# Nanobody substitutions against a DUF7768 domain-containing protein

The target is a DUF7768 domain-containing protein, possibly just one domain of it. The site considered here spans helices, strands and loops, and mixes nonpolar side chains with polar and charged ones.

Target sequence: MQLYKTEANMIRVIVETPFKGATPEEQDANIEYARACAHDCIVNHQEAPFLSHLLYTQKGILDDAIQGERQLGIDAGLVWGTVAEATIVYTDRGVSQGMQYGILNAINANRPIFYRSLGHK

The binder is a nanobody (VHH) that starts as: QVQLQESGGGVVGPGGSLRLACAFSGRTDSITILAWFRQTPGEERDFVAAIIVPLDLISYGDFVEGRFTITRDNAKNTVNLQMNFLKPEDTADYYCAAQTSERRRGEGFYWGQGTQVTVSS

Computed backbone of the complex, before any changes:
Amino acid sequence: MQLYKTEANMIRVIVETPFKGATPEEQDANIEYARACAHDCIVNHQEAPFLSHLLYTQKGILDDAIQGERQLGIDAGLVWGTVAEATIVYTDRGVSQGMQYGILNAINANRPIFYRSLGHK
Amino acid sequence: QVQLQESGGGVVGPGGSLRLACAFSGRTDSITILAWFRQTPGEERDFVAAIIVPLDLISYGDFVEGRFTITRDNAKNTVNLQMNFLKPEDTADYYCAAQTSERRRGEGFYWGQGTQVTVSS
């Protein structure tokens, strides 16, 4: 059995979902939504998703409240963007300003953009 | 599938105004993004403005500072950029770009040929 051979025809995608909420509860809901979107990418679309706020903003990795660390997370996400084949925008919870910047970055990088909804199923 | 042609560039003094137009033809119901970019020689392309059609959202690059307005005229199949209070640093080639819903992974945006804007003292 080959553990490291690449056998899937998955494409790398940047996934745009909201993160910052008006309350901690809204922010937690955004994170759960982001997890559902990542699941949808993998399970239903054969995509390798990257969502910066499911990695870089985790406790112990980077803290947006620390000077310079917010920008480091942004820069790291942009580096992932240079190898992504598409940007997927999930719209069920609106489109935040951060998501709009992600869309504009994809346009500037000549990366195609697709819009999705998880729906109610 | 979508063809783009810019017009309206020219030479203007500081503080002046120009109106750029981008005529698009083909499948208008398939367009999901209309955007303006600019580029100066030796520099990377700068984002100017975009209309994200499925979201009915408009966004501008930070340098715009309220001076430019993007509009779409569906009857004329144009997207326009009204540029006011022009500065010498706005001198660039201005490009119209579009993404359509049928674009696939690895496919970029449709681009126009560009129109030159020169703001001279």
């Amino acid at each position: 059995m080959q553990l490291y051979k690449t056998e899937a025809n998955m494409i790398r995608v940047i996934v745009e979902t909201p993160f910052k909420g008006a309350t901690p509860e809204e922010q937690d809901a955004n994170i759960e939504y982001a997890r559902a979107c990542a699941h949808d990418c993998i399970v239903n679309h054969q995509e390798a998703p990257f969502l910066s706020h499911l990695l870089y903003t985790q406790k112990g990795i980077l803290d947006d409240a620390i000077q310079g660390e917010r920008q480091l997370g942004i820069d790291a996400g942009l580096v992932w963007g240079t190898v992504a084949e598409a940007t997927i925008v999930y719209t069920d919870r609106g489109v935040s300003q951060g998501m709009q910047y992600g869309i504009l970055n994809a346009i500037n990088a000549n990366r195609p953009i697709f819009y999705r909804s998880l729906g109610h199923k | 599938q979508v063809q783009l042609q810019e017009s309206g560039g020219g030479v203007v003094g500081p503080g002046g105004s120009l109106r750029l137009a981008c005529a698009f033809s083909g499948r208008t119901d398939s367009i999901t993004i209309l955007a303006w970019f600019r580029q100066t020689p030796g520099e990377e392309r700068d984002f100017v403005a975009a209309i994200i059609v499925p979201l009915d959202l408009i966004s501008y690059g930070d340098f715009v500072e309220g001076r430019f307005t993007i509009t779409r005229d569906n009857a004329k199949n144009t997207v326009n950029l009204q540029m006011n209070f022009l500065k010498p640093e706005d001198t660039a080639d201005y490009y119209c770009a579009a993404q359509t819903s049928e674009r696939r992974r690895g496919e970029g945006f449709y681009w126009g040929q560009g129109t030159q804007v020169t703001v001279s003292s």

All structures and outcomes here are computed, with effects judged from interface scores rather than measured in experiments. Residues are numbered sequentially along each chain, not by an antibody scheme. Each step alters the best design so far, and CDR1, CDR2 and CDR3 are the binder's variable loops.

## G108Y

What happens when the binder's G108, in CDR3, becomes tyrosine?

G108Y ranks worse than the starting design and is dropped. It puts a large aromatic ring where glycine allows an unusually flexible backbone. Neither design can be placed reliably on the target, so contacts cannot explain the result.

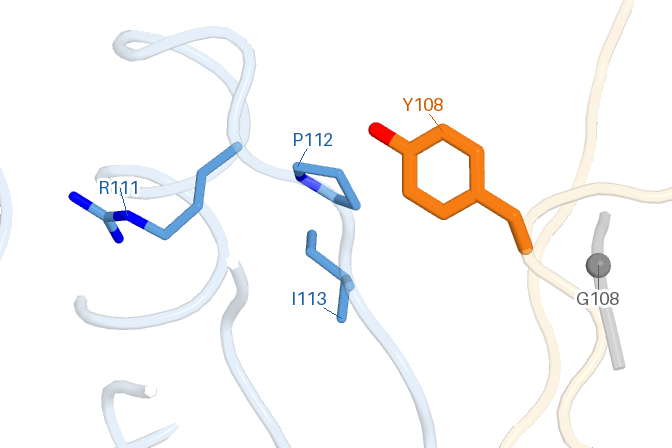
G108Y with target R111, P112 and I113, showing the old residue in gray, the new one in orange and the target's residues in blue. Throughout, dashed lines are the polar contacts of just the one model drawn; a bond that most other predictions lack is treated as absent in the text.

## R105F

How does phenylalanine fare in place of the binder's R105, in CDR3?

R105F is inferior by the score, so arginine stays. The substitution exchanges a flexible, positively charged side chain for a nonpolar ring with no hydrogen-bonding group. The binder's position is uncertain before and after, leaving the cause open.

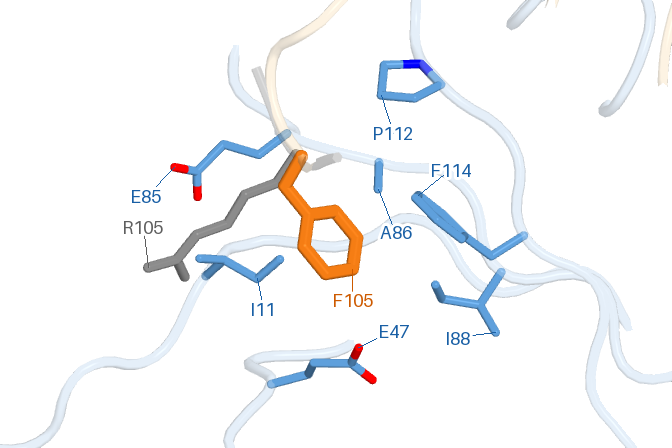
R105F with target residues including I11, E47, E85 and F114.

## Q99L

What does leucine do at the binder's Q99, near the start of CDR3?

With Q99L the modelled interaction gets weaker, and the substitution is discarded. Leucine is similar to glutamine in bulk but lacks the amide that donates and accepts hydrogen bonds. Neither model is dependable enough to show whether that matters.

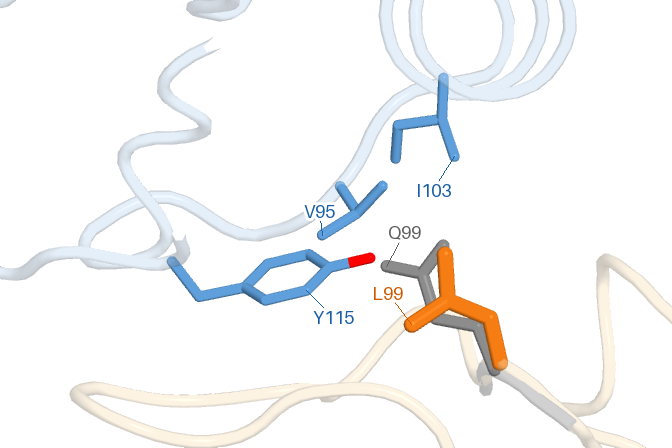
Q99L with target V95, I103 and Y115.

## L55V

What if the binder's L55, in CDR2, is shortened to valine?

L55V is expected to hurt, so leucine is retained. Valine is still nonpolar but branches closer to the backbone and reaches less far. With both poses in doubt, no particular lost contact can be blamed.

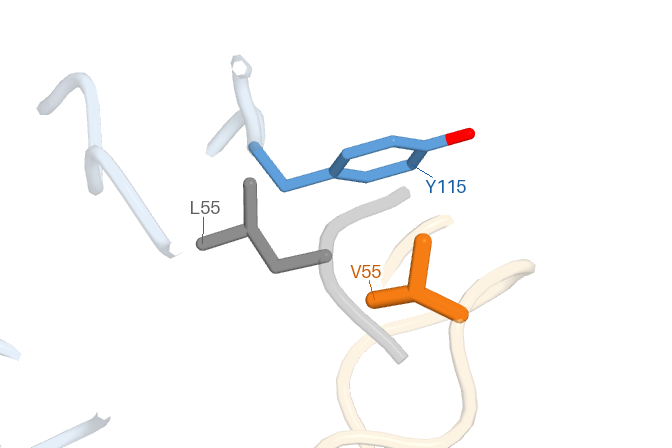
L55V with target Y115.

## Q99M

How does methionine compare with glutamine at the binder's CDR3 position 99?

Q99M ranks worse and is set aside. Methionine is more flexible than leucine, yet it too lacks an amide. The two results hint that glutamine's polar end is useful, though these models offer no trustworthy contacts to confirm it.

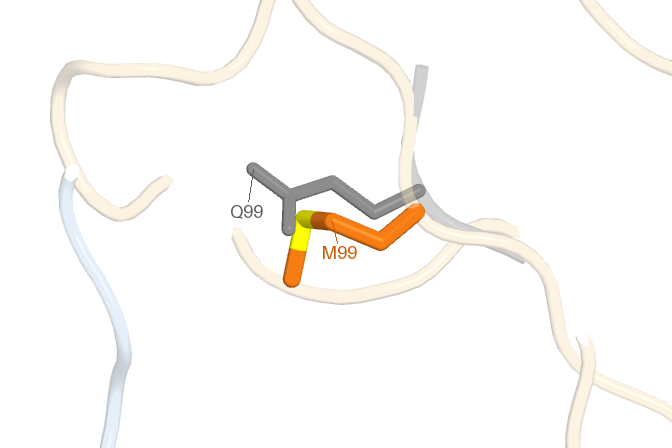
Q99M, with no target residue near enough to be drawn.

## T32V

What comes of replacing the binder's T32, in CDR1, with valine?

T32V weakens the modelled interaction and is not kept. The side chain has nearly the same shape, with a methyl group replacing the hydroxyl. The hydroxyl may therefore matter, but the unsettled poses identify no partner for it.

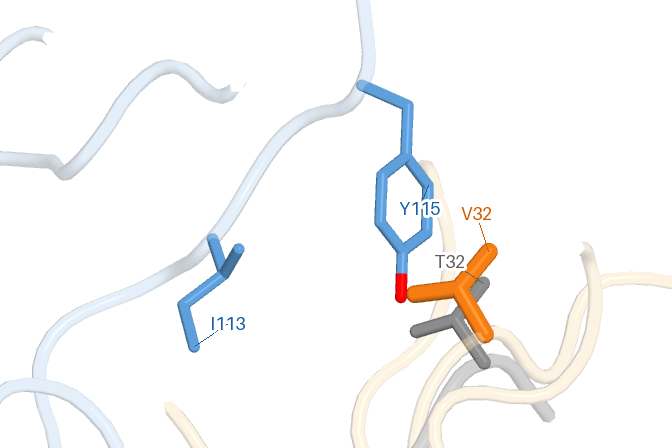
T32V with target I113 and Y115.

## L57I

Does it matter whether the binder has leucine or isoleucine at position 57, in CDR2?

It does by the score: L57I is inferior, and leucine remains. Moving the branch toward the backbone changes shape without changing size. Neither version docks convincingly, so the effect on packing is unknown.

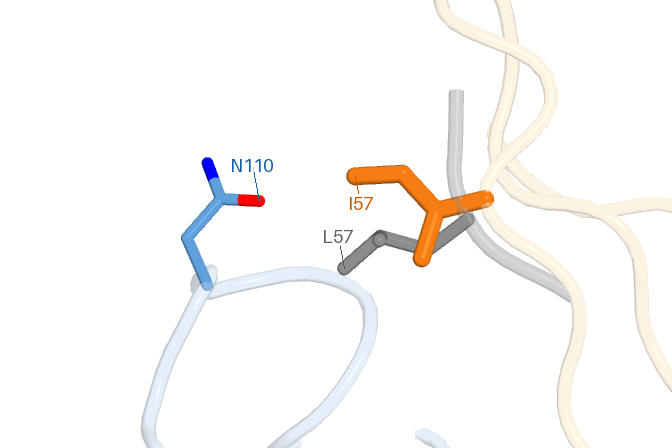
L57I with target N110.

## I52L

What about the opposite exchange at the binder's I52, also in CDR2?

I52L is expected to hurt and is left behind. The branch now moves away from the backbone while the side chain stays nonpolar. Again, the placement is too uncertain to supply a reason.

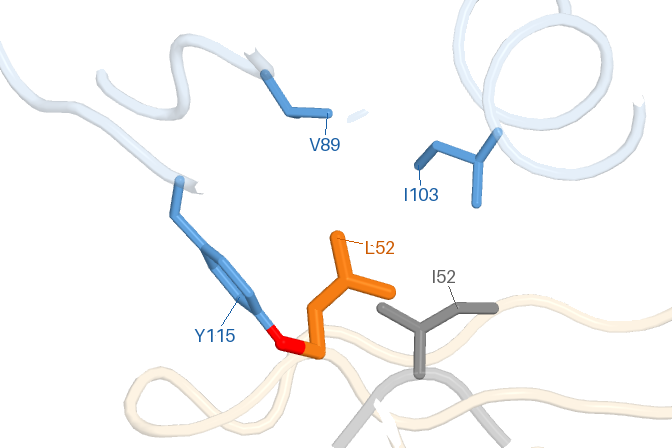
I52L with target V89, I103 and Y115.

## Q99F

How does the binder respond to phenylalanine at Q99, in CDR3?

Q99F ranks worse, leaving the starting design as the best design so far. There is no reliable pose to interpret. Still, branched, flexible and aromatic nonpolar residues have each lost to glutamine, which suggests a preference for its hydrogen-bonding ability.

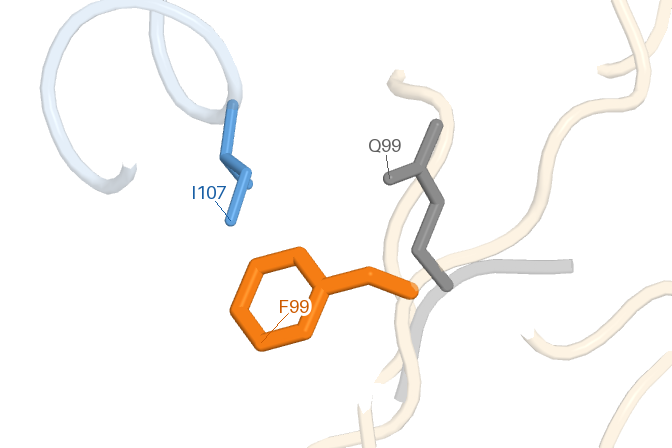
Q99F with target I107.

## V53I+R104D

What happens when the binder's V53, in CDR2, becomes isoleucine and its R104, in CDR3, becomes aspartate?

V53I+R104D ranks better and becomes the best design so far. One substitution adds a carbon to a nonpolar side chain, while the other replaces a long positive side chain with a short negative one.

The binder now has a pose that can be interpreted, yet neither I53 nor D104 touches the target consistently. The benefit may be indirect, through loop shape or overall charge. Because the substitutions arrive together, neither can be credited alone.

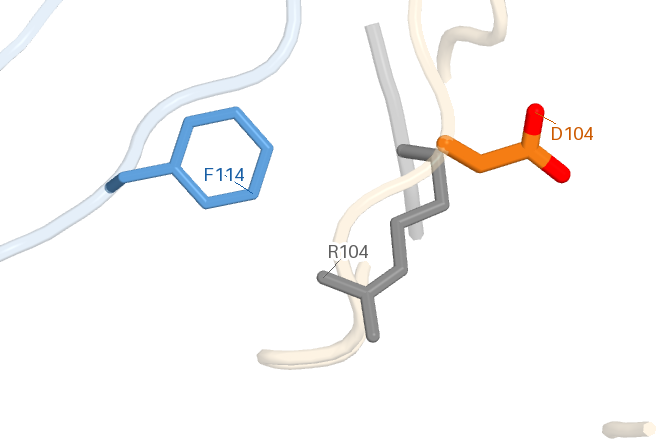
R104D with target F114.

## S59Q

What is the effect of lengthening the binder's S59, in CDR2, to glutamine?

With S59Q the modelled interaction gets stronger, and the substitution is carried forward. Serine rests against target L104. Glutamine keeps that contact and adds a hydrogen bond to the backbone of target Q100, one helical turn away.

Its extra reach probably lets it lie along the nonpolar leucine while its amide finds a polar partner. Elsewhere, binder I33 loses its contact with target I107, a cost that appears to be outweighed.

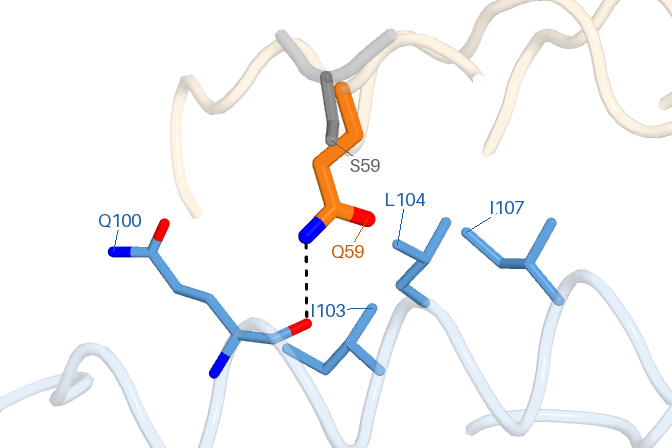
S59Q with target Q100, I103, L104 and I107.

## R105Y

How does tyrosine fare in place of the binder's R105, in CDR3?

R105Y is far superior by the score and joins the best design so far. Arginine forms a salt bridge with target E85. Tyrosine gives that up, nestles against target I11, V13, E47, A86 and F114, and hydrogen-bonds to E47.

Its neighbors change too. Binder G106 gains a hydrogen bond between its backbone and that of target E85. Binder R103 loses a salt bridge with target E47 and its packing against F114, but also no longer sits close to the like charge of target R116.

This largely nonpolar patch seems to suit a ring with a polar tip, even at the price of the salt bridges. The poorer result for R105F suggests that the hydroxyl matters, although phenylalanine was tested in the starting design, so the comparison is imperfect.

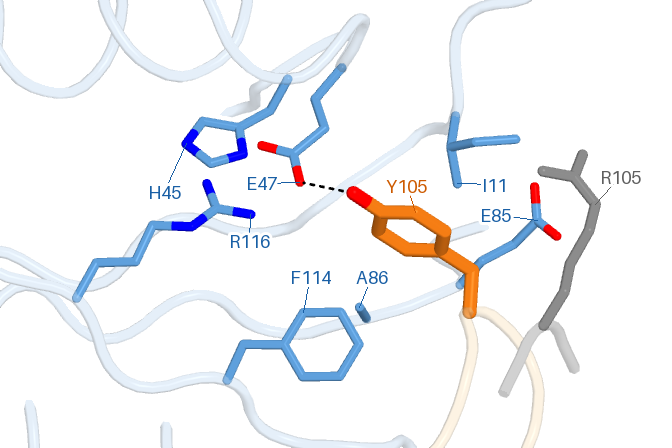
R105Y with target residues including I11, E47, E85, A86 and F114.

## G106Y

What does tyrosine do at the binder's neighboring CDR3 residue, G106?

G106Y makes the modelled interaction much weaker, so glycine stays. The new ring touches target I11, but the backbone hydrogen bond to target E85 disappears. Binder Y105 also stops packing against target V13 and E47, and the binder's framework residue F37 loses contact with target I107.

Glycine's small size and flexibility probably let the backbones meet while Y105 stays seated. A bulky side chain appears to disrupt more than it adds.

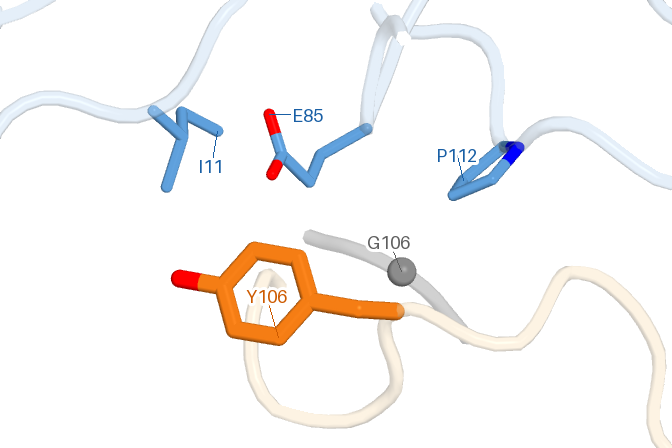
G106Y with target I11, E85 and P112.

## I52T

What follows when the binder's I52, in CDR2, becomes threonine?

I52T is expected to hurt greatly and is rejected. Isoleucine lies against target I103, I107 and Y115, a hydrophobic surface where helix meets strand. With threonine, the binder can no longer be positioned with confidence.

Threonine is smaller and more polar, so it probably covers that surface poorly. Since leucine also loses here in the starting design, shape may count alongside hydrophobicity.

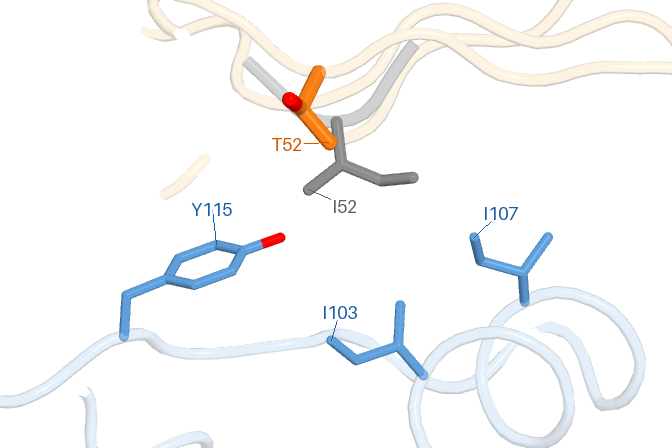
I52T with target I103, I107 and Y115.

## Q59S+R103G

What if the binder's Q59, in CDR2, returns to serine while its R103, in CDR3, becomes glycine?

Q59S+R103G ranks far worse, and neither substitution is adopted. Serine still touches target L104 but lacks the hydrogen bond to the backbone of target Q100. Binder position 103 only grazes target F114, whether it is arginine or glycine. Elsewhere, binder I33 regains contact with target I107, while binder Q99 loses its hydrogen bond to the backbone of target R111.

The earlier S59Q step suggests that the reversal contributes, and glycine may also loosen CDR3. This step cannot separate their shares.

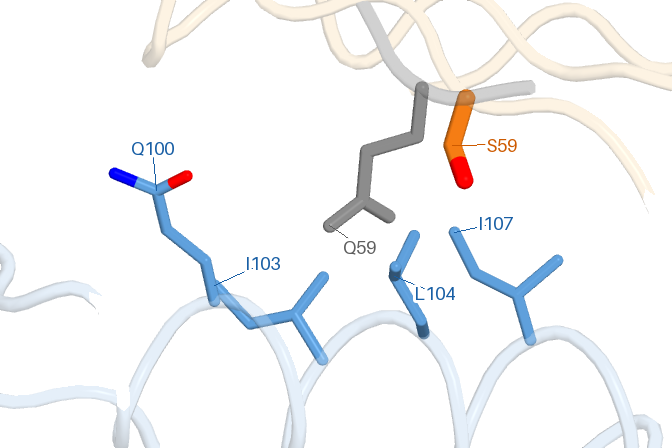
Q59S with target Q100, I103, L104 and I107.

## The resulting design

The best design overall carries V53I+S59Q+R104D+R105Y. It ranks far better than the start, and its interface is predicted with confidence.

Its sequence is: QVQLQESGGGVVGPGGSLRLACAFSGRTDSITILAWFRQTPGEERDFVAAIIIPLDLIQYGDFVEGRFTITRDNAKNTVNLQMNFLKPEDTADYYCAAQTSERDYGEGFYWGQGTQVTVSS

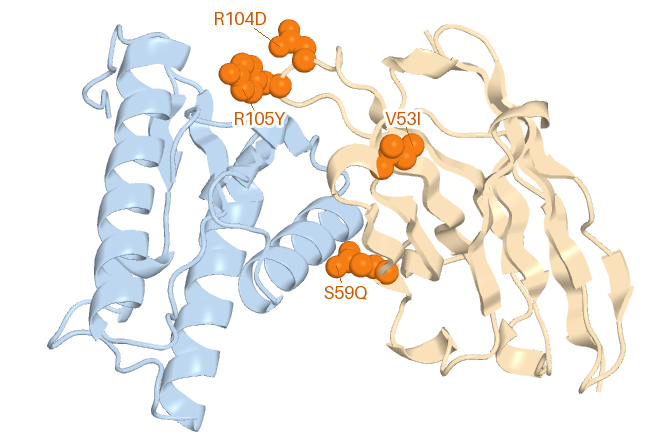
The whole final complex, with the target in pale blue, the binder in pale orange and side chains that differ from the start as orange spheres.

## What does this target want from a binder?

The predictions favor nonpolar cover for target I103, L104, I107 and Y115. The binder supplies it through I52, P54 and L55 in CDR2, F37 and F47 in the framework, and F109 in CDR3. Binder T32, I33 and L57 extend the contact, touching target Y115, I113 and Q100 respectively.

They also favor polar groups with specific partners. Tyrosine at binder position 105 combines broad packing with a hydrogen bond to target E47, and glycine at 106 pairs with the backbone of target E85. Glutamine suits binder positions 59 and 99, reaching the target backbone at Q100 from the former and at R111 and I113 from the latter. Binder I53 and D104 are favored as a pair, for reasons the contacts leave unclear.

The binder changes predicted to be worth avoiding are bulk at 106, a small polar residue at 52, nonpolar replacements for Q99, and Q59S+R103G. Even the conservative T32V, I52L, L55V and L57I rank worse in the starting design, so a similar side chain should not be assumed to serve equally well.